Target, an FHA domain-containing protein from the TACK group: MEVPRREEIYEGIHVRAEEKRARLLGPNGLTIELELGVRAFGRRDFVGYVPEEDLDYISRRHFEIKGTKEGYFIRDLGSLNGTWVNGNRIGREFVKLVNGAVIDVAEVARLRFSYESEDLGVPEI

Starting nanobody: EVQLVESGGGLVQPGGSLRLSCAASGYTSSIYRTGWYRQAPGKGREFVAAIFRRGITHYADSVKGRFTISRDNSKNTVYLQMNSLRAEDTAVYYCAALTWGVYITRYWGQGTQVTVSS

A model of the two together, with the target as the first chain:
Amino acid sequence: MEVPRREEIYEGIHVRAEEKRARLLGPNGLTIELELGVRAFGRRDFVGYVPEEDLDYISRRHFEIKGTKEGYFIRDLGSLNGTWVNGNRIGREFVKLVNGAVIDVAEVARLRFSYESEDLGVPEI
Amino acid sequence: EVQLVESGGGLVQPGGSLRLSCAASGYTSSIYRTGWYRQAPGKGREFVAAIFRRGITHYADSVKGRFTISRDNSKNTVYLQMNSLRAEDTAVYYCAALTWGVYITRYWGQGTQVTVSS
Repeated sequence: MEVPRREEIYEGIHVRAEEKRARLLGPNGLTIELELGVRAFGRRDFVGYVPEEDLDYISRRHFEIKGTKEGYFIRDLGSLNGTWVNGNRIGREFVKLVNGAVIDVAEVARLRFSYESEDLGVPEI
Repeated sequence: EVQLVESGGGLVQPGGSLRLSCAASGYTSSIYRTGWYRQAPGKGREFVAAIFRRGITHYADSVKGRFTISRDNSKNTVYLQMNSLRAEDTAVYYCAALTWGVYITRYWGQGTQVTVSS
């Protein structure tokens, strides 16, 4: 087992790294705070934020986000109309979300994934 | 910011065909969905067909197999090819576009009359 060499000491500073919090920002003020663990998202999460006639394009269980210590991951849950991340359609395997990733849900809702300290606002076209 | 102009309506006999056009102008780069709706006398406006930015299409059950929505991006124009027309297809047809943004905004055209009658 290799012991790291000490190269520099920060005098008098005790810094505790905090877990980054992340959220999804969407149309019409939609904001979803993300937690550790697995959460499925679907039609009901968009009620009041997406025009009512467009809600039917979103599956009741559409995509899933998994929060871990290593970051946040997304997968499609077999939705009828698809989930895209940064323009690429995703499948049932988890894909890592990078800060600023744009998530298109059934082409009727666009969300931006961001860590709270690096918030980029609602995506434009 | 977005203007829509429909054309192509008219009088046609049952079993006939018409092609509707919806020309978009203004800030068209924000459009993520363009669709057709129709309103028959004494009834509410109902969905007919839609085409999304990535080309996915959706149709009302009553028109599947008879109507085809398509798009010419070079002309910012969406088309509705209506075949095997029936009396119940008689309505004013409206083009609608939805745009991305802080708010999702819907723009409507003026409508074009389609009458299916012998």

The site combined an acidic helical patch (Glu53 and Asp54, beside Tyr57), a stretch from Asp104 to Arg110 mixing charged and nonpolar side chains, and a surface around Pro27, Asn28 and Pro51. The nanobody initially met the acidic patch with Arg33 and Arg106, Tyr57 with Phe52 and His58, and Asp104 and Glu107 with Arg54, while CDR3 reached across to the prolines. Numbering runs sequentially along each chain and follows no antibody scheme. Every structure and binding effect described here was computed, not measured.

The first candidate changed the binder's glycine 101 to lysine and ranked worse than the start. This CDR3 glycine had only grazed the target's Pro27 and Val122. With lysine, the complex could not be modelled reliably, leaving the cause uncertain.

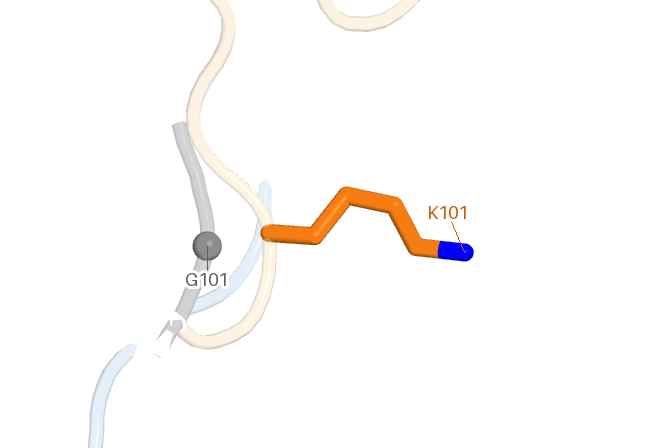
Glycine 101 to lysine, with no target residue near enough to draw; close-ups show the old side chain in gray, the new in orange and target residues in blue. Dashes in these pictures mark polar contacts in a single prediction; the discussion ignores those that don't recur across predictions.

Changing arginine 33 to lysine, isoleucine 56 to arginine and valine 102 to glutamate produced a large increase in predicted affinity. In CDR2, Ile56 had hardly reached the target, whereas Arg56 formed a salt bridge with Glu107 and hydrogen bonds to Asn81 and the Ala106 backbone. Lys33 in CDR1 paired with Glu53 as well as Asp54, and Glu102 kept valine's backbone hydrogen bond to Asn28. The binder's framework Tyr37 gained a hydrogen bond to Glu53, while its Tyr32 lost one to Asp54. Better charge pairing was a plausible cause, though no substitution was isolated. This became the running best.

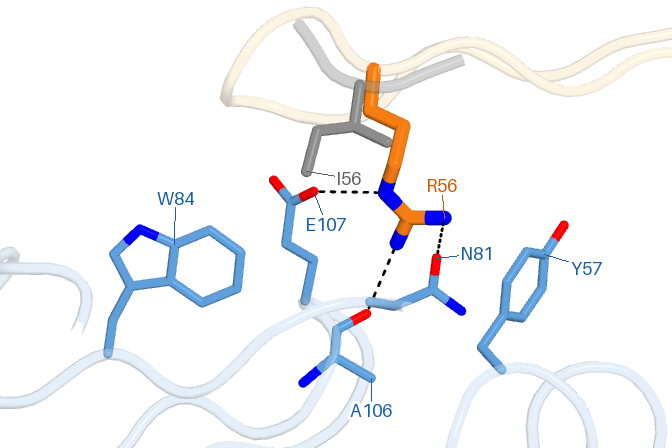
Isoleucine 56 to arginine, with target Tyr57, Asn81, Trp84, Ala106 and Glu107.

The next candidate, arginine 56 to phenylalanine with tyrosine 103 to phenylalanine, was expected to be a much weaker binder. Phe56 lay against the target's Tyr57 but could not reproduce arginine's salt bridge or hydrogen bonds, and the bond from binder Tyr37 to Glu53 also disappeared. Phe103 rested on the target's Asn28 as tyrosine had, making position 56 the likelier source of the loss.

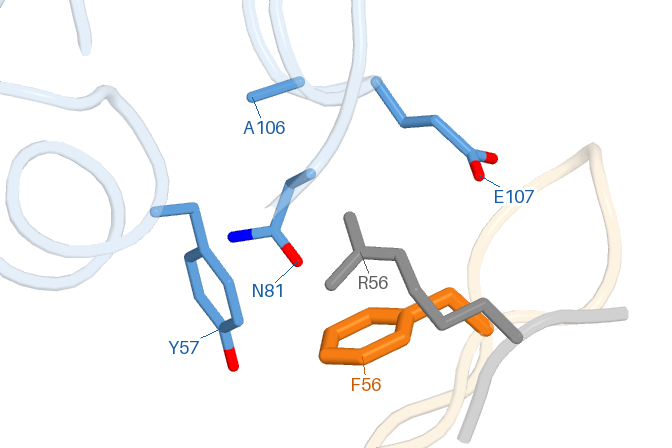
Arginine 56 to phenylalanine, with target Tyr57, Asn81, Ala106 and Glu107.

Glycine 101 to lysine, now made on the running best, was inferior by the score. Lysine merely brushed the target's Val122 and Pro123, where glycine had had no stable partner. Binder Tyr32 and Ile104 gained hydrogen bonds to Asp54 and Asn28, respectively, so the contacts did not explain the decline.

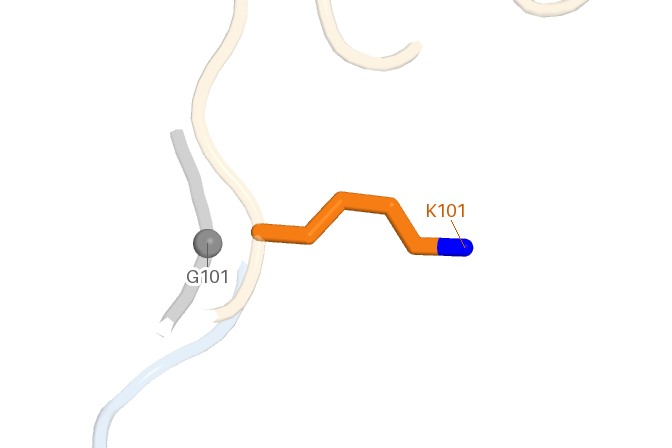
Glycine 101 to lysine, with no target residue close enough to appear.

With histidine 58 changed to leucine, predicted affinity decreased sharply. This CDR2 histidine had both leaned against the target's Tyr57 and hydrogen-bonded to it, and the variant had no dependable docked structure. Leucine offers neither a ring nor a polar group, and either could have mattered.

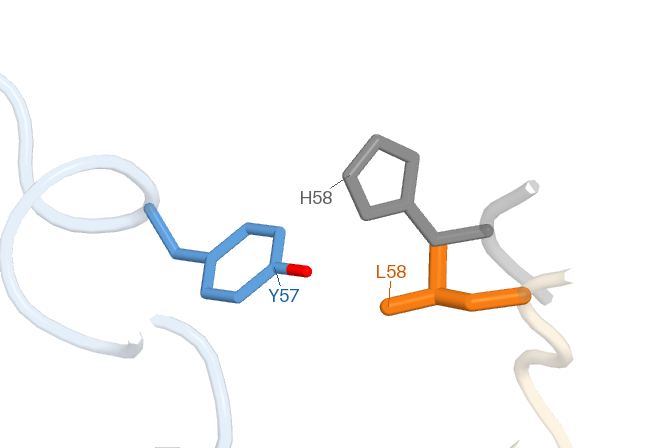
Histidine 58 to leucine, beside target Tyr57.

A candidate combining lysine 33 to arginine, arginine 53 to glutamine and histidine 58 to lysine ranked worse. Arg33 kept the salt bridges to Glu53 and Asp54, and Gln53, like the arginine before it, made only glancing contact. Lys58 still touched the target's Tyr57 but lacked the hydrogen bond, and binder Arg56 lost its bond to Asn81. Those losses may have accounted for the result.

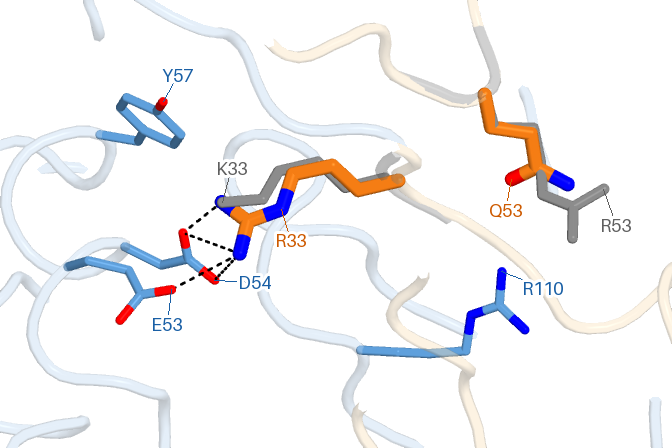
Lysine 33 to arginine and arginine 53 to glutamine, with target Glu53, Asp54, Tyr57 and Arg110.

On its own, arginine 53 to glutamine was predicted to bind more tightly. The CDR2 arginine had only skimmed the target's Glu107, whereas glutamine hydrogen-bonded to Arg110. A neutral amide probably suited that positive neighbor better, even though binder Arg54 now sat near Arg110 too. Binder Trp100 also gained contact with Val108. The substitution was carried forward, and it suggested that the previous candidate's trouble lay at position 33 or 58.

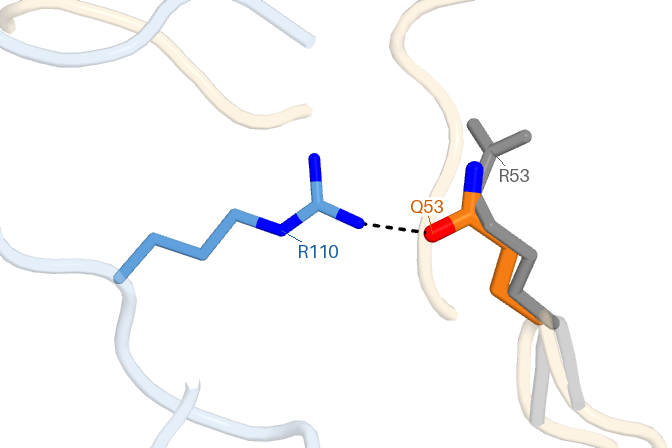
Arginine 53 to glutamine, beside target Arg110.

Phenylalanine 52 to isoleucine ranked far worse. The CDR2 ring had spanned the target's Tyr57, Glu107 and Val108, while isoleucine reached only Glu107. Hydrophobicity alone was apparently insufficient where a broad, flat side chain had linked the helix to the neighboring strand.

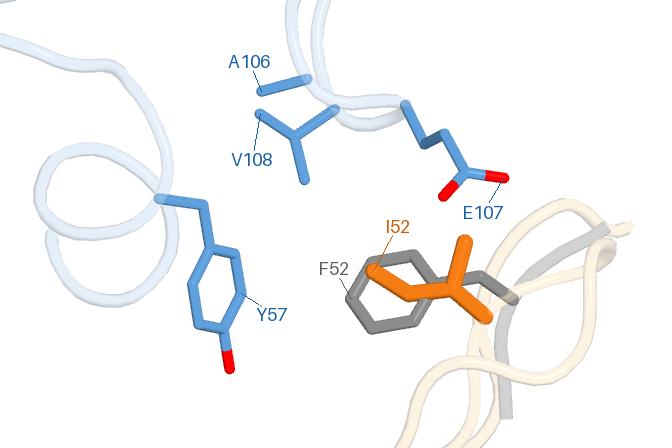
Phenylalanine 52 to isoleucine, with target Tyr57, Ala106, Glu107 and Val108.

Substituting tyrosine 27 to lysine, arginine 54 to asparagine and isoleucine 104 to methionine gave a candidate expected to bind far more weakly. Its placement on the target was uncertain. Binder Tyr27 had been peripheral, but Ile104 had covered Pro27 and Pro51, and Arg54 had lain against Trp84 while forming salt bridges with Asp104 and Glu107. Short, neutral asparagine could not supply those bridges, a plausible but unisolated cause.

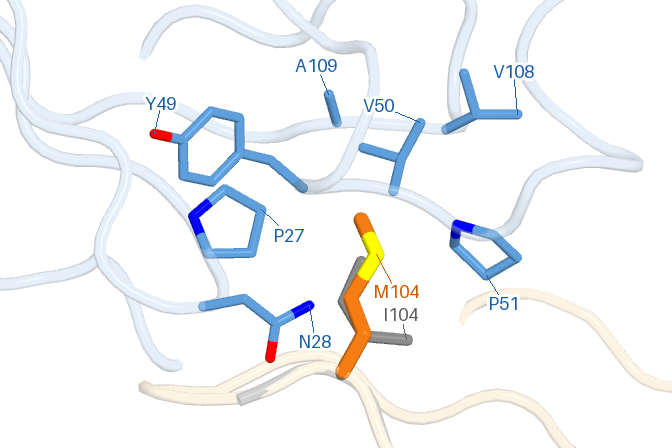
Isoleucine 104 to methionine, laid onto the earlier design's pose, with target Pro27, Asn28, Tyr49, Val50, Pro51, Val108 and Ala109.

Tryptophan 100 to methionine together with glycine 101 to lysine was superior by the score. Tryptophan had contacted the target from Glu107 to Arg110, and at Ile125. Methionine kept Ala109 and Arg110, reached Pro27 and added a backbone hydrogen bond with Arg110, perhaps because a flexible side chain let CDR3 settle differently. Lys101 found no lasting partner, and binder Gln53 lost its bond to Arg110. Since lysine alone had ranked worse on earlier designs, methionine was the likelier contributor, although the pair may have acted jointly. Both entered the running best.

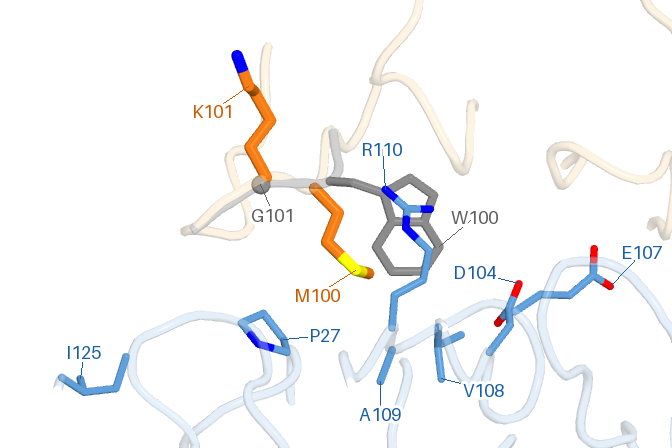
Tryptophan 100 to methionine and glycine 101 to lysine, with target Pro27, Asp104, Glu107, Val108, Ala109, Arg110 and Ile125.

Threonine 28 to isoleucine left predicted affinity about the same. Neither side chain at this CDR1 position engaged the target consistently, and the running best was retained.

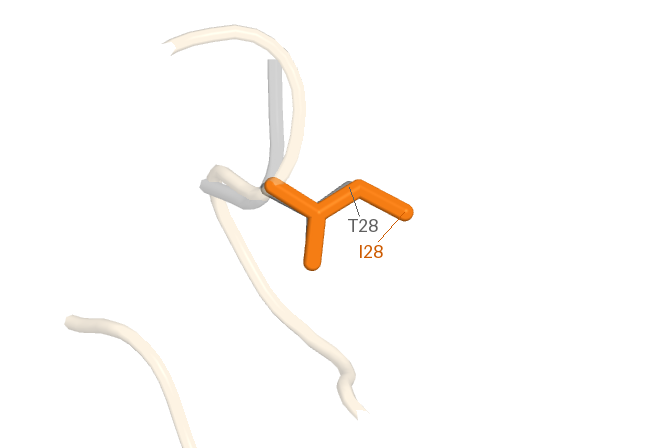
Threonine 28 to isoleucine, with no target residue within drawing range.

Predicted affinity fell steeply for a candidate carrying phenylalanine 52 to leucine, arginine 54 to phenylalanine and isoleucine 104 to valine. Leu52 lost the target's Tyr57 and Val108, as isoleucine had. Phe54 still lay against Trp84 but faced Asp104 and Glu107 without a complementary charge. The shorter Val104 kept only Pro51, giving up Pro27, Val50 and a backbone bond with Asn28. Binder Lys33 and Tyr37 also let go of Glu53, and new hydrogen bonds from binder Tyr32 and Gln53 evidently did not compensate.

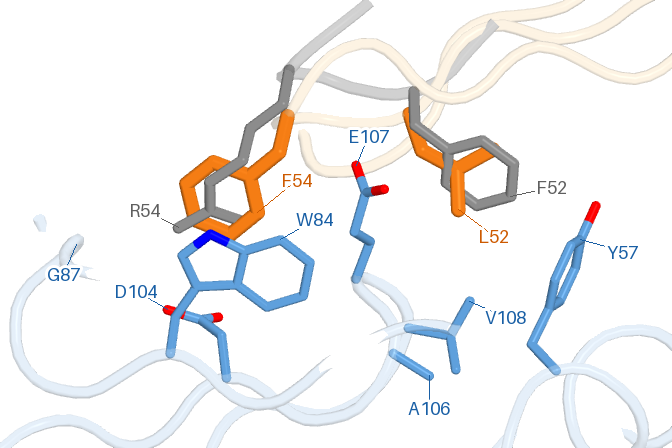
Arginine 54 to phenylalanine and phenylalanine 52 to leucine, with target Tyr57, Trp84, Gly87, Asp104, Ala106, Glu107 and Val108.

The combination of lysine 33 to histidine, phenylalanine 52 to asparagine and tyrosine 103 to threonine was far inferior by the score. No trustworthy binding mode emerged. The substitutions removed a dependable positive charge facing the target's Glu53 and Asp54, the ring against Tyr57 and the ring against Asn28, and their separate costs could not be resolved.

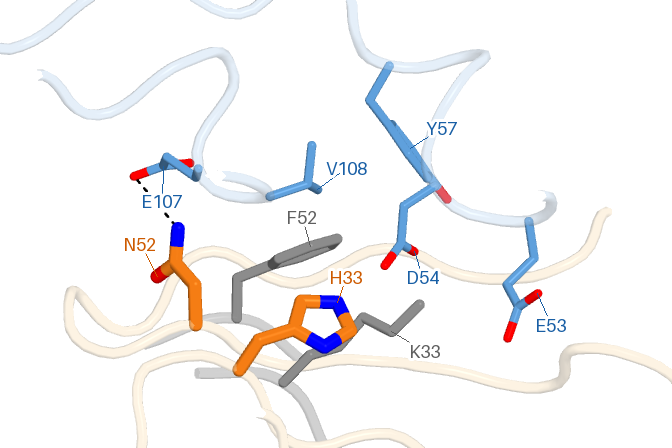
Phenylalanine 52 to asparagine and lysine 33 to histidine, with target Glu53, Asp54, Tyr57, Glu107 and Val108.

Leucine 98 to valine with methionine 100 to tryptophan was predicted to bind much more weakly. Position 98 in CDR3 lost only a faint contact with the target's Asp54. Trp100 touched Asp104 and Glu107 but gave up Pro27 and the backbone bond with Arg110. This fitted a preference for methionine, although valine might also have disturbed the loop.

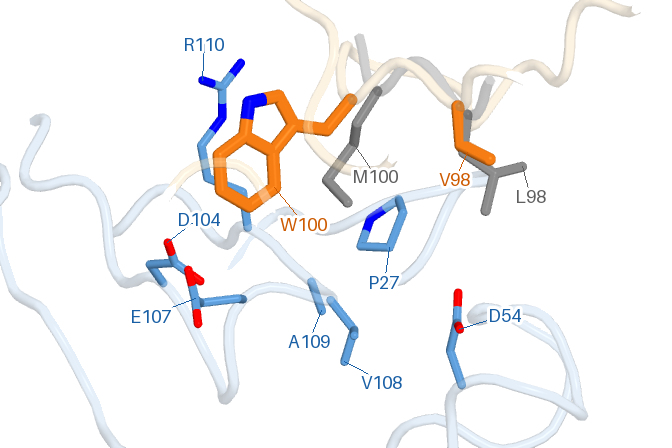
Methionine 100 to tryptophan and leucine 98 to valine, with target Pro27, Asp54, Asp104, Glu107, Val108, Ala109 and Arg110.

Another candidate made the substitutions lysine 33 to arginine, phenylalanine 52 to asparagine and arginine 54 to valine, and it ranked far worse. The model could not position it with confidence. Arginine at 33 had paired with the target's acidic patch in earlier designs, so suspicion fell mainly on the lost ring at 52 and the lost salt bridges from 54 to Asp104 and Glu107.

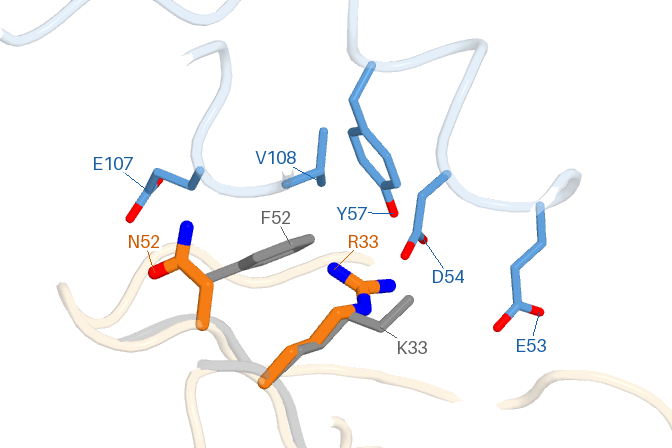
Lysine 33 to arginine and phenylalanine 52 to asparagine, laid onto the earlier design's pose, with target Glu53, Asp54, Tyr57, Glu107 and Val108.

Arginine 56 to glycine, paired with isoleucine 104 to leucine, brought a large decrease in predicted affinity. The binding geometry was again unresolved. Glycine removed the side chain that had engaged the target's Asn81, Ala106 and Glu107, while leucine changed the branching of the one covering Pro27, Val50 and Pro51. Either could have contributed.

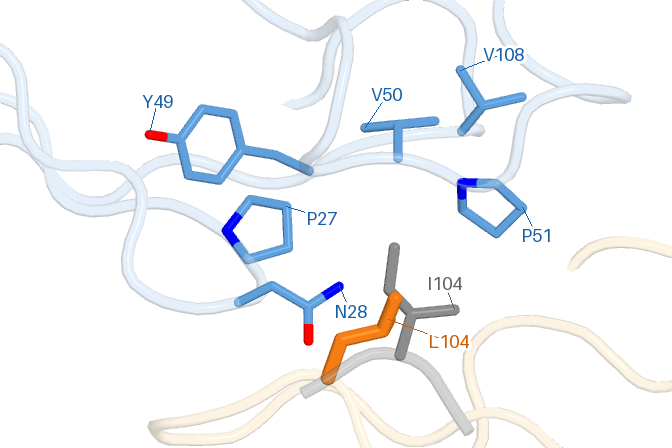
Isoleucine 104 to leucine, with target Pro27, Asn28, Tyr49, Val50, Pro51 and Val108.

The best design overall carried Lys33, Gln53, Arg56, Met100, Lys101 and Glu102. It ranked far better than the start, and its interface was predicted with confidence.

Final nanobody: EVQLVESGGGLVQPGGSLRLSCAASGYTSSIYKTGWYRQAPGKGREFVAAIFQRGRTHYADSVKGRFTISRDNSKNTVYLQMNSLRAEDTAVYYCAALTMKEYITRYWGQGTQVTVSS

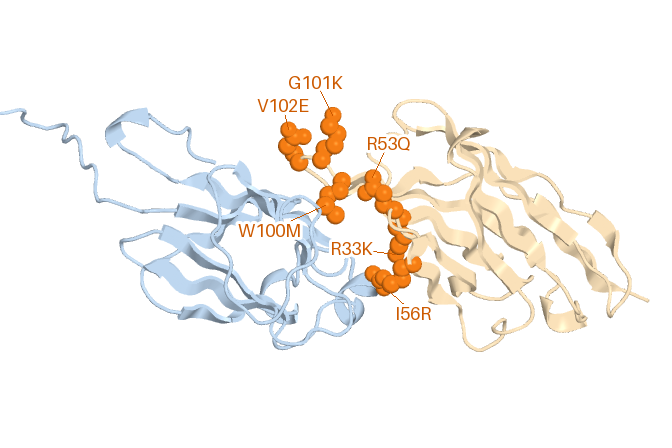
The final complex, with the target pale blue, the binder pale orange and side chains that differ from the start as orange spheres.

Against this target, the predictions favored positive side chains aimed at the acidic groups: binder Lys33 and Arg106 at the Glu53 and Asp54 patch, supported by Tyr37, with Arg54 at Asp104 and Glu107 and Arg56 at Glu107. Positive charge was not favored everywhere, since neutral glutamine ranked above arginine at 53, near the target's Arg110. Around the target's Tyr57, the predictions favored an aromatic ring at binder position 52 and a hydrogen-bonding histidine at 58, the clearest requirements from single substitutions.

In CDR3, they favored flexible methionine at 100 and isoleucine at 104 over the nonpolar surface around the target's Pro27, though both preferences rested on combined substitutions. Binder position 102 bonded through its backbone, and position 28 appeared indifferent. The changes to avoid, on these predictions, were aliphatic residues at 52, leucine at 58, lysine at 101 while tryptophan occupied 100, and probably any loss of the arginines at 54 and 56.